Mutations in a minibinder against a DUF1499 domain-containing protein

The target was a DUF1499 domain-containing protein from the Bacteroidota/Chlorobiota group.

Target sequence: MANILKFVALFLFVLFTQSCNNYIEPIESDLKKSVNPIPPCPESPNCFRITQYFQTDSSTIFEALKKSVSQTGSKETSVEIESHIITIQAIYRIPVFGWLDDVIIKIESDPSYSGRSIVYLKSSSREGYFDLGVNKRRINRILKKAHKELN

Starting binder: MTLEEAYEYAKKEAEKLEEKYELVGAYIVPLEDGSIVIVQNFSNDDEDYISVFIFDKDGNLIAAIES

Backbone model:
């Protein structure tokens, strides 16, 4: 009984460190499939990262997401295109202490399905520990507005 | 004050305002001297509302600023 429990605990710990570990990258399986190019969230709970699929081409979803980001109160937005990936970066500023939240969105065409795009999104705070769900709600709001723009 | 206690304080303060405002920014920042700073930015169609609460290392509220 105790030895089995120790084995299970060690196994779960290894799985947790492997799946939640930002410094160990899966190599071959990620290289054979679409790899999320946005780094994982750190351990602090003031970060939200998600992948979404859109049944539309990448230029169409890019325009919708760019508009959605500006409509959610971003102060600065930049766009970069490199290696078939469109990157939107946006900064959200809280005025009291000049603390910043970052949104990064990366968009690519899905190589497996014509007319489908893969969208990677992350919203994170540069300072603090708890964000009371603000980063997750921001991403959800960006996605909701983008869906409205596509319809 | 622990981070968990600061979270609960901030959550309760935000819940007082959630019928009128959306919480659009939030920071709970532990400082090296053991104090904690809580900043919350609320917004609606008409206005923004910002609150700042600072607790010292002993858990005493030493600043409360609202605008």
């Amino acid at each position: 009984m105790a030895n089995i429990l120790k084995f299970v605990a060690l196994f779960l710990f290894v799985l947790f460190t492997q799946s939640c570990n930002n410094y160990i990258e899966p190599i071959e399986s990620d290289l054979k499939k679409s790899v999320n190019p946005i780094p994982p969230c750190p351990e602090s709970p003031n970060c939200f990262r998600i992948t979404q699929y859109f049944q539309t081409d990448s230029s169409t979803i890019f325009e919708a997401l760019k508009k959605s980001v500006s409509q959610t109160g971003s102060k600065e937005t930049s766009v970069e295109i490199e290696s078939h990936i469109i990157t939107i970066q946006a900064i959200y500023r809280i005025p009291v202490f000049g603390w910043l939240d970052d949104v990064i969105i990366k968009i690519e065409s899905d190589p497996s399905y014509s007319g489908r795009s893969i969208v990677y999104l992350k919203s994170s705070s540069r300072e603090g520990y708890f964000d009371l769900g603000v980063n997750k709600r921001r991403i959800n709001r960006i996605l909701k507005k983008a869906h409205k723009e596509l319809n | 004050m622990t981070l968990e206690e600061a979270y609960e304080y901030a959550k309760k303060e935000a819940e007082k305002l959630e019928e009128k405002y959306e919480l659009v920014g939030a920071y709970i920042v532990p400082l090296e001297d053991g104090s904690i700073v809580i900043v919350q930015n609320f917004s609606n169609d008409d206005e923004d509302y910002i609150s700042v609460f600072i607790f010292d290392k002993d858990g005493n509220l030493i600043a409360a600023i609202e605008s």

All structures and binding outcomes described here were predicted by computer, and none was measured.

Trial 1. Glu22→Asp, in the binder's first strand, increased predicted affinity over the starting design. The shorter acid gave up a salt bridge to target Arg141, and binder Asn41 lost contact with target Ile94, while the backbone of binder Val24 gained a hydrogen bond to target Arg138. That bond may have outweighed the losses. The variant became the incumbent, the best design so far.

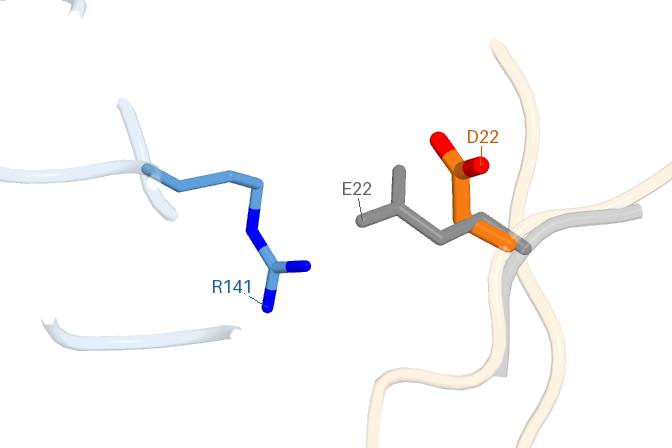
Glu22→Asp near target Arg141, with the old side chain gray, the new one orange and target residues blue. Each close-up shows one of several predicted models, with close polar atoms joined by dashes; the description keeps to bonds found in a majority of the models.

Trial 2. Tyr27→Phe, in the first strand, decreased predicted affinity sharply. The tyrosine had lain against target Ile94, Trp99 and Glu127 and hydrogen-bonded to Asp101, whereas the variant could not be placed reliably. Since phenylalanine lacks only the hydroxyl, the bond to the acid was probably an important anchor.

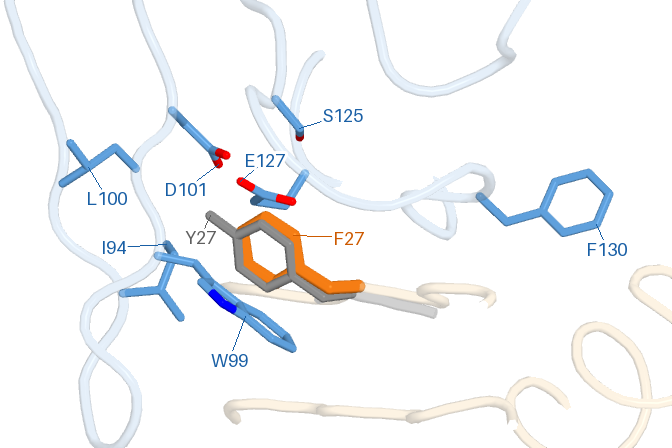
Tyr27→Phe with target Ile94, Trp99, Asp101 and Glu127.

Trial 3. Ala26→His and Val29→Thr, both in the first strand, were together far inferior by the score. Histidine kept alanine's contacts with target Asp131 and Leu132 and added Val134, while threonine kept valine's contact with Gly128 but lost Trp99. New interactions formed with target Arg137 and Arg141, yet binder Ala10 and Gln40 parted from Leu132. Weakened packing around the target's leucine and tryptophan may have cost more than these additions returned.

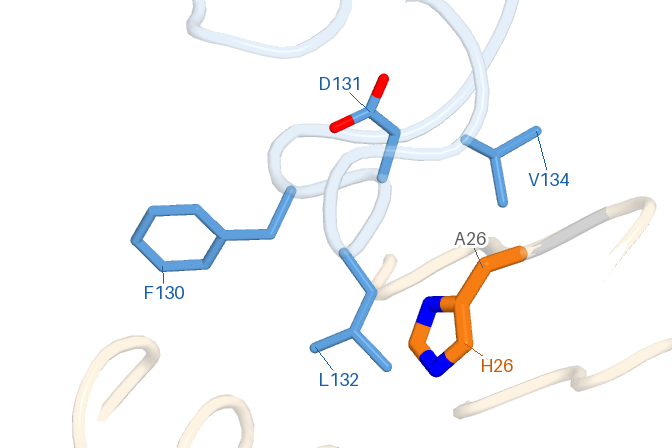
Ala26→His with target Phe130, Asp131, Leu132 and Val134.

Trial 4. With Leu23→Val and Val29→Ala in the first strand, the binder was predicted to bind much more weakly. Leucine had met target Leu132 and Val134, and valine had met Trp99 and Gly128. Both mutations removed nonpolar bulk, plausibly leaving gaps, and no dependable binding geometry emerged.

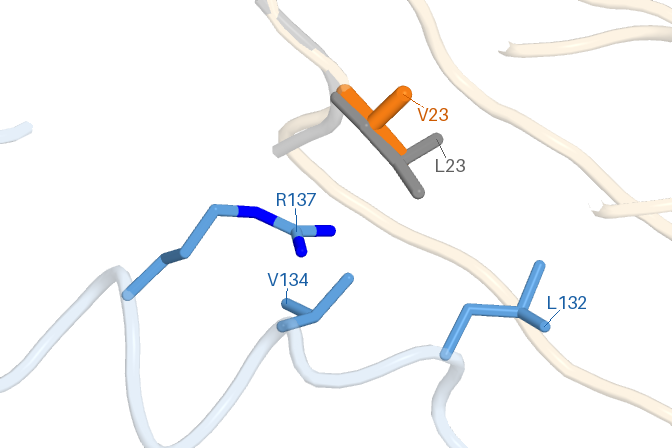
Leu23→Val with target Leu132, Val134 and Arg137.

Trial 5. Leu3→Trp and Glu4→Arg, in the first helix, lowered predicted affinity. The tryptophan rested on target Phe130 instead of Tyr129, leucine's partner. Glutamate had only grazed Phe130, and arginine found no lasting partner. Binder Gln40 also lost target Leu132, so the larger ring came with no evident net gain in packing.

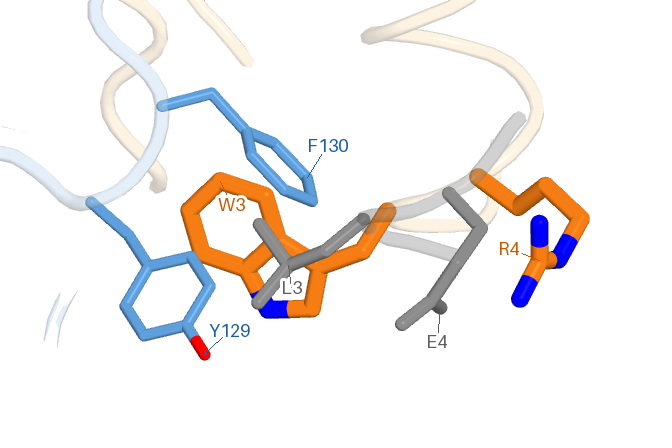
Leu3→Trp and Glu4→Arg with target Tyr129 and Phe130.

Trial 6. Ala26→Lys in the first strand, with Ile50→Met in the third, produced a large decrease in predicted affinity. Alanine had fitted against target Asp131 and Leu132, and isoleucine against Pro95. The variant's position was uncertain, so no lysine salt bridge to Asp131 could be established. Crowding at position 26 was one possible cause, inseparable here from the methionine's effect.

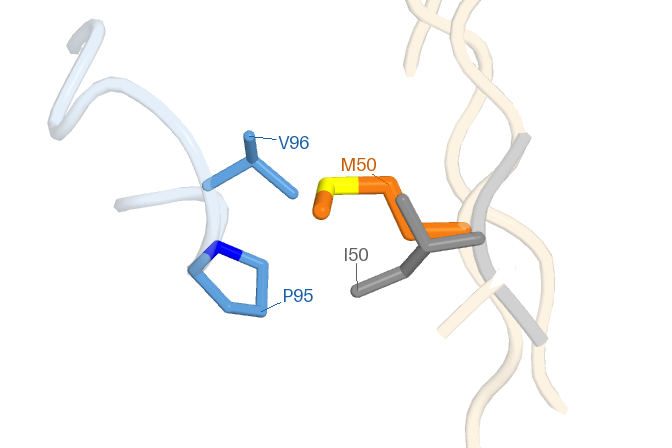
Ile50→Met near target Pro95 and Val96, with the variant superimposed on the earlier design's pose.

Trial 7. The first-strand mutation Ile28→Thr was inferior to the incumbent by the score. Threonine preserved the backbone hydrogen bonds to target Tyr129 and Phe130 and still touched Phe130, although binder Gln40 lost target Leu132. A smaller, more polar side chain probably complemented the aromatic ring less well.

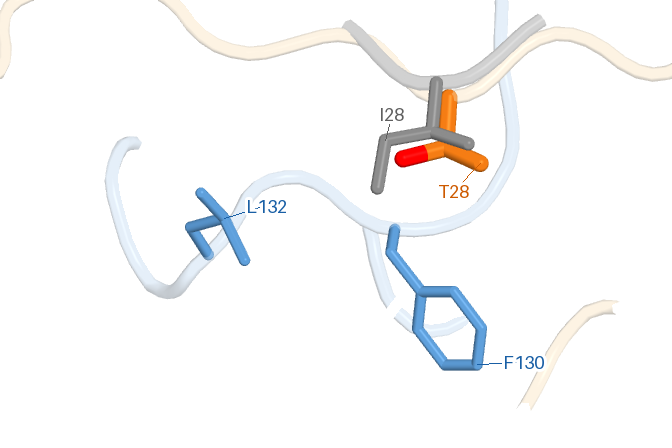
Ile28→Thr with target Phe130 and Leu132.

Trial 8. Predicted affinity fell steeply with Leu23→Phe in the first strand. Leucine's contacts with target Leu132 and Val134 gave way to an ill-defined complex. Hydrophobicity alone was evidently insufficient, and this aliphatic patch seemed to need a particular size and shape.

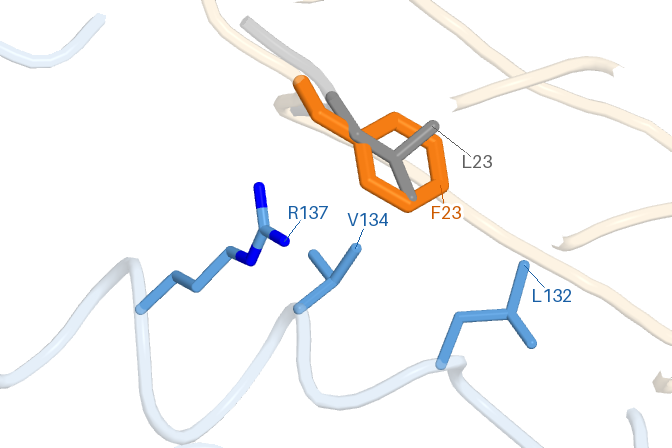
Leu23→Phe with target Leu132, Val134 and Arg137.

Trial 9. Ile28→Trp in the first strand and Gln40→Tyr in the second gave a design predicted to bind far more weakly. Isoleucine had paired its backbone with target Tyr129 and Phe130, and glutamine had touched Leu132. The variant had no credible placement. Either large ring may have obstructed the close approach that backbone pairing requires.

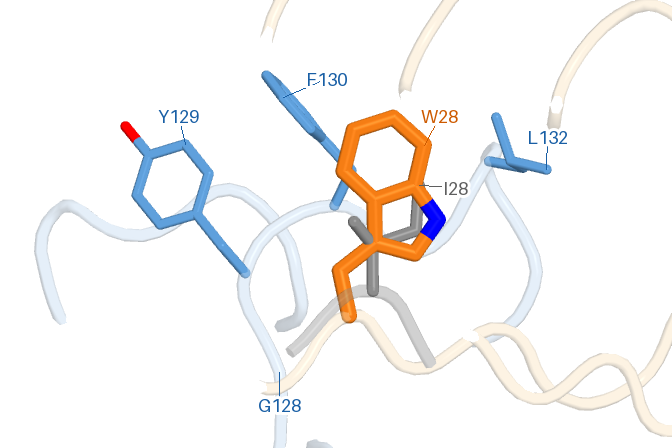
Ile28→Trp with target Gly128, Tyr129, Phe130 and Leu132.

Trial 10. Tyr7→Phe in the first helix, combined with Val29→Ala in the first strand, was greatly inferior by the score. Tyrosine had covered target Phe130 and Leu132, and valine Trp99 and Gly128, but the new arrangement was unresolved. The recurrence of Ala29 from trial 4 cast suspicion on it without isolating its effect.

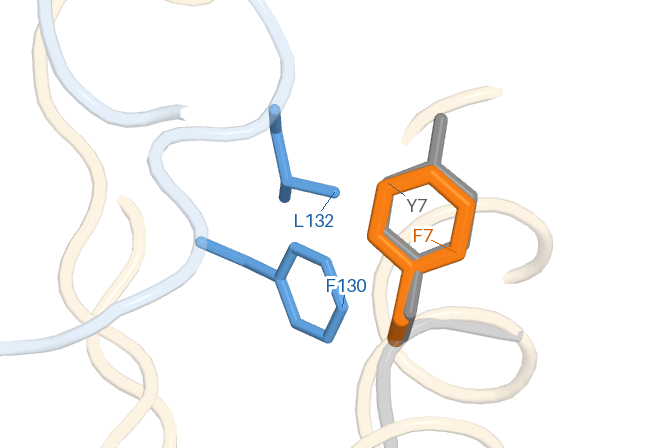
Tyr7→Phe with target Phe130 and Leu132.

Trial 11. On its own, the first-strand mutation Val29→Trp caused a severe drop in predicted affinity. Valine had nestled against target Trp99 and Gly128, and the model found no convincing fit for its replacement. With the earlier alanine and threonine variants, this suggested a confined site suited to a compact nonpolar group.

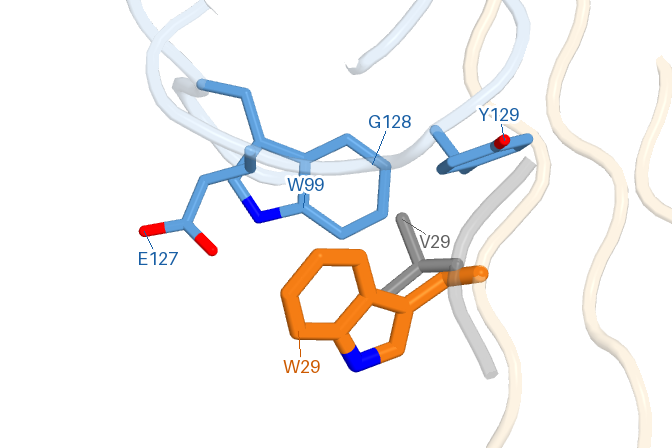
Val29→Trp with target Trp99, Glu127, Gly128 and Tyr129.

Trial 12. Gly25→Gln in the first strand and Asn41→Tyr in the second increased predicted affinity. Glycine had only brushed target Ile94 and Val134; glutamine hydrogen-bonded to the backbone of Tyr92 and contacted Tyr92, Ile94 and Asp101. Tyrosine turned asparagine's marginal contacts with target Ile94 and Pro95 into firm packing. Binder Leu3 also gained target Phe130, while binder Val37 lost Phe97. The pair apparently filled unused space around Ile94, and both mutations were carried forward.

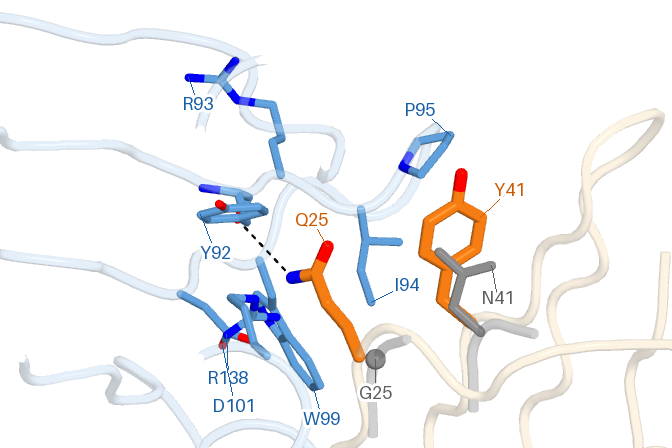
Gly25→Gln and Asn41→Tyr with target Tyr92, Ile94, Pro95 and Asp101.

Trial 13. The binder carrying Gln25→Asn and Tyr27→Leu in its first strand was predicted to bind more weakly. Asparagine no longer reached target Tyr92. Leucine kept Ile94, Trp99 and Glu127 and added Gly128 and Asp131, but lost Ser125 and the hydrogen bond to Asp101. Asn25 now bonded to that acid, perhaps explaining why the penalty was milder than in trial 2. Contacts shifted elsewhere too, including loss of the bond from binder Val24 to target Arg138.

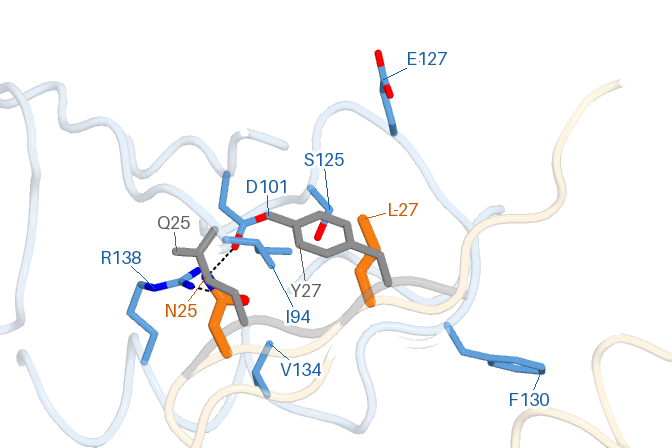
Tyr27→Leu and Gln25→Asn with target Ile94, Asp101, Ser125 and Glu127.

Trial 14. Val37→Ile and Ser43→Lys, both in the second strand, proved superior by the score. Neither position made persistent contact with the target before or after, so the interface offered no explanation. The variant became the incumbent.

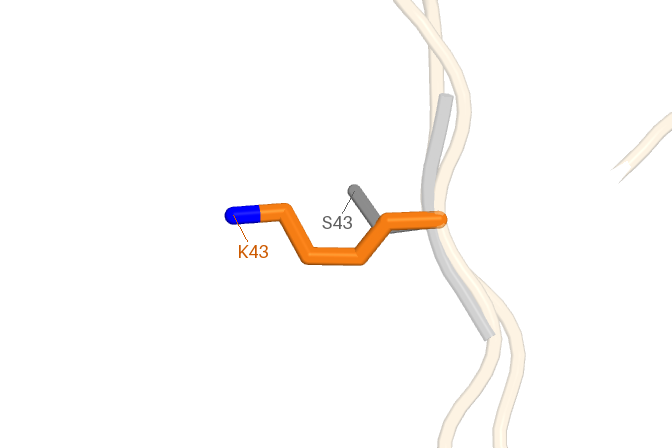
Ser43→Lys, with no target residue near enough to be drawn.

Trial 15. Leu3→Asn in the first helix and Leu23→Lys in the first strand greatly reduced predicted affinity. The leucines had covered target Tyr129 and Phe130, and Leu132 and Val134, respectively, and the variant could not be positioned with confidence. Polar groups were probably poor substitutes on these surfaces, and lysine also brought positive charge near target Arg137.

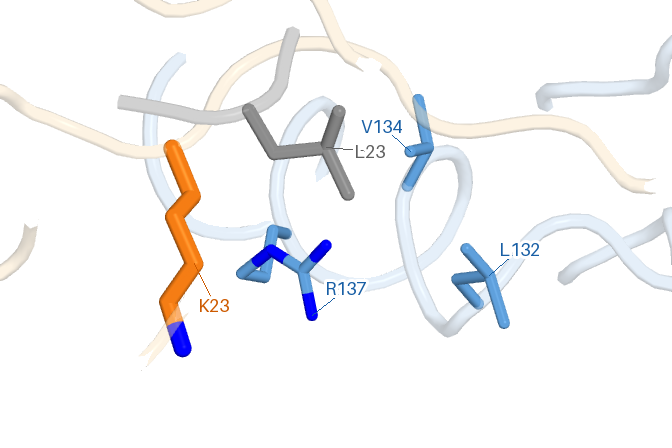
Leu23→Lys with target Leu132, Val134 and Arg137.

Trial 16. A much weaker predicted interaction followed Ala26→Gln in the first strand and Tyr41→Ile in the second. Alanine had adjoined target Asp131 and Leu132, and tyrosine had lain over Ile94 and Pro95. No reliable complex emerged. Added bulk at position 26, loss of the broad ring at 41, or both may have been responsible.

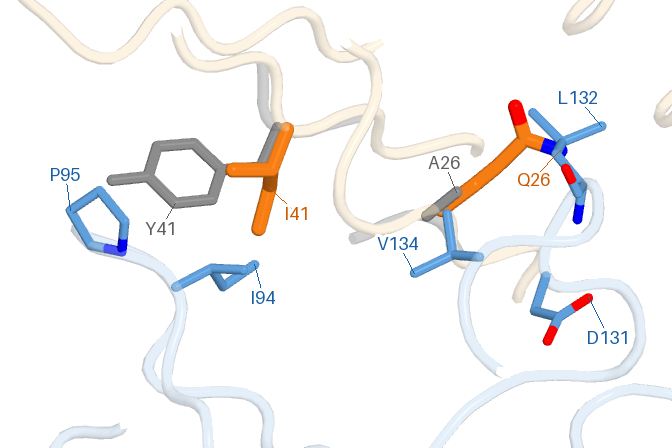
Ala26→Gln and Tyr41→Ile near target Ile94, Pro95, Asp131 and Leu132, with the variant superimposed on the earlier design's pose.

Trial 17. With Asp22→Glu in the first strand and Gln40→Leu in the second, the design was predicted to bind more tightly. Glutamate restored the salt bridge to target Arg141 that aspartate had lacked, while leucine touched Leu132 more lightly than glutamine had. Binder Ile50 moved from target Pro95 to Phe97. Because removing this bridge had accompanied a gain in trial 1, it could not simply be credited here. Both mutations entered the incumbent.

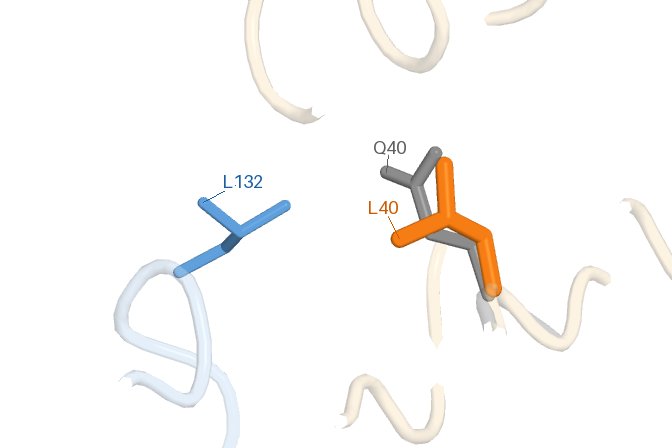
Gln40→Leu with target Leu132.

Trial 18. The first-strand pair Ala26→Met and Tyr27→Lys was far inferior by the score. It replaced the alanine beside target Asp131 and Leu132 and the tyrosine that bonded to Asp101 amid Ile94, Trp99, Ser125 and Glu127. The binding mode became uncertain. Lysine might have paired with the nearby acids, but it lacked the ring's flat surface, and methionine again enlarged position 26.

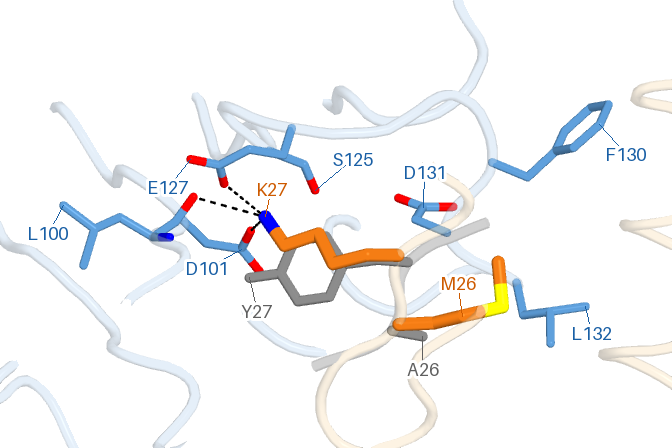
Tyr27→Lys and Ala26→Met with target Asp101, Glu127, Asp131 and Leu132.

Trial 19. Tyr7→Phe alone, in the first helix, left predicted affinity essentially unchanged. Phenylalanine met target Phe130 and Leu132 as tyrosine had, so this hydroxyl appeared dispensable. That pointed to Val29→Ala as the likelier culprit in trial 10, although the surrounding sequence had since changed. The incumbent was retained.

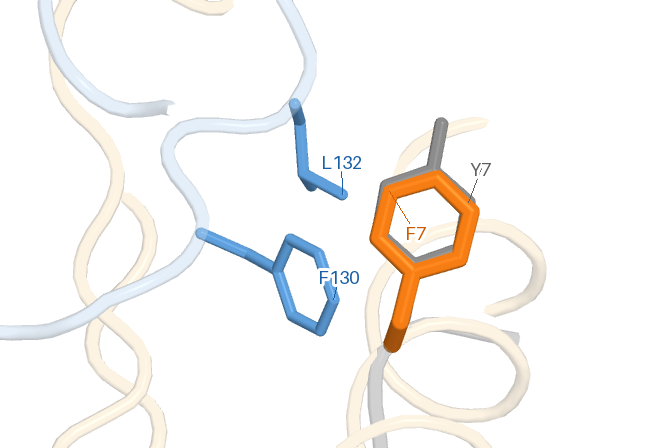
Tyr7→Phe with target Phe130 and Leu132.

The best design came from trial 17. It had a confidently modelled interface and far higher predicted affinity than the start, from which it differed by Gly25→Gln, Val37→Ile, Gln40→Leu, Asn41→Tyr and Ser43→Lys.

Final binder: MTLEEAYEYAKKEAEKLEEKYELVQAYIVPLEDGSIIIVLYFKNDDEDYISVFIFDKDGNLIAAIES

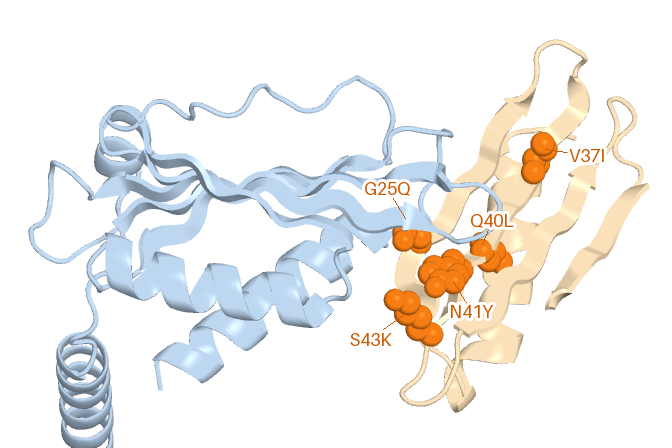
The final complex, with the target pale blue, the binder pale orange and side chains that differ from the start as orange spheres.

For this target, the predictions favored a closely fitted first strand, with Ile28 pairing its backbone with target Tyr129 and Phe130 and Tyr27 offering both a ring to Ile94 and Trp99 and a hydroxyl to Asp101. Moderate aliphatic side chains suited binder positions 23, against target Leu132 and Val134, and 29, against Trp99. Position 26 appeared to need a small residue, although larger ones were tested only in pairs. Gln25 and Tyr41 together improved coverage of target Tyr92, Ile94 and Pro95, and either tyrosine or phenylalanine served at binder position 7 against Phe130 and Leu132. The value of the salt bridge from binder Glu22 to target Arg141 depended on context or on its partner mutation. The changes to avoid were large rings at positions 23, 28 and 29, smaller or more polar residues at those same sites, and removal of the Tyr27 hydroxyl.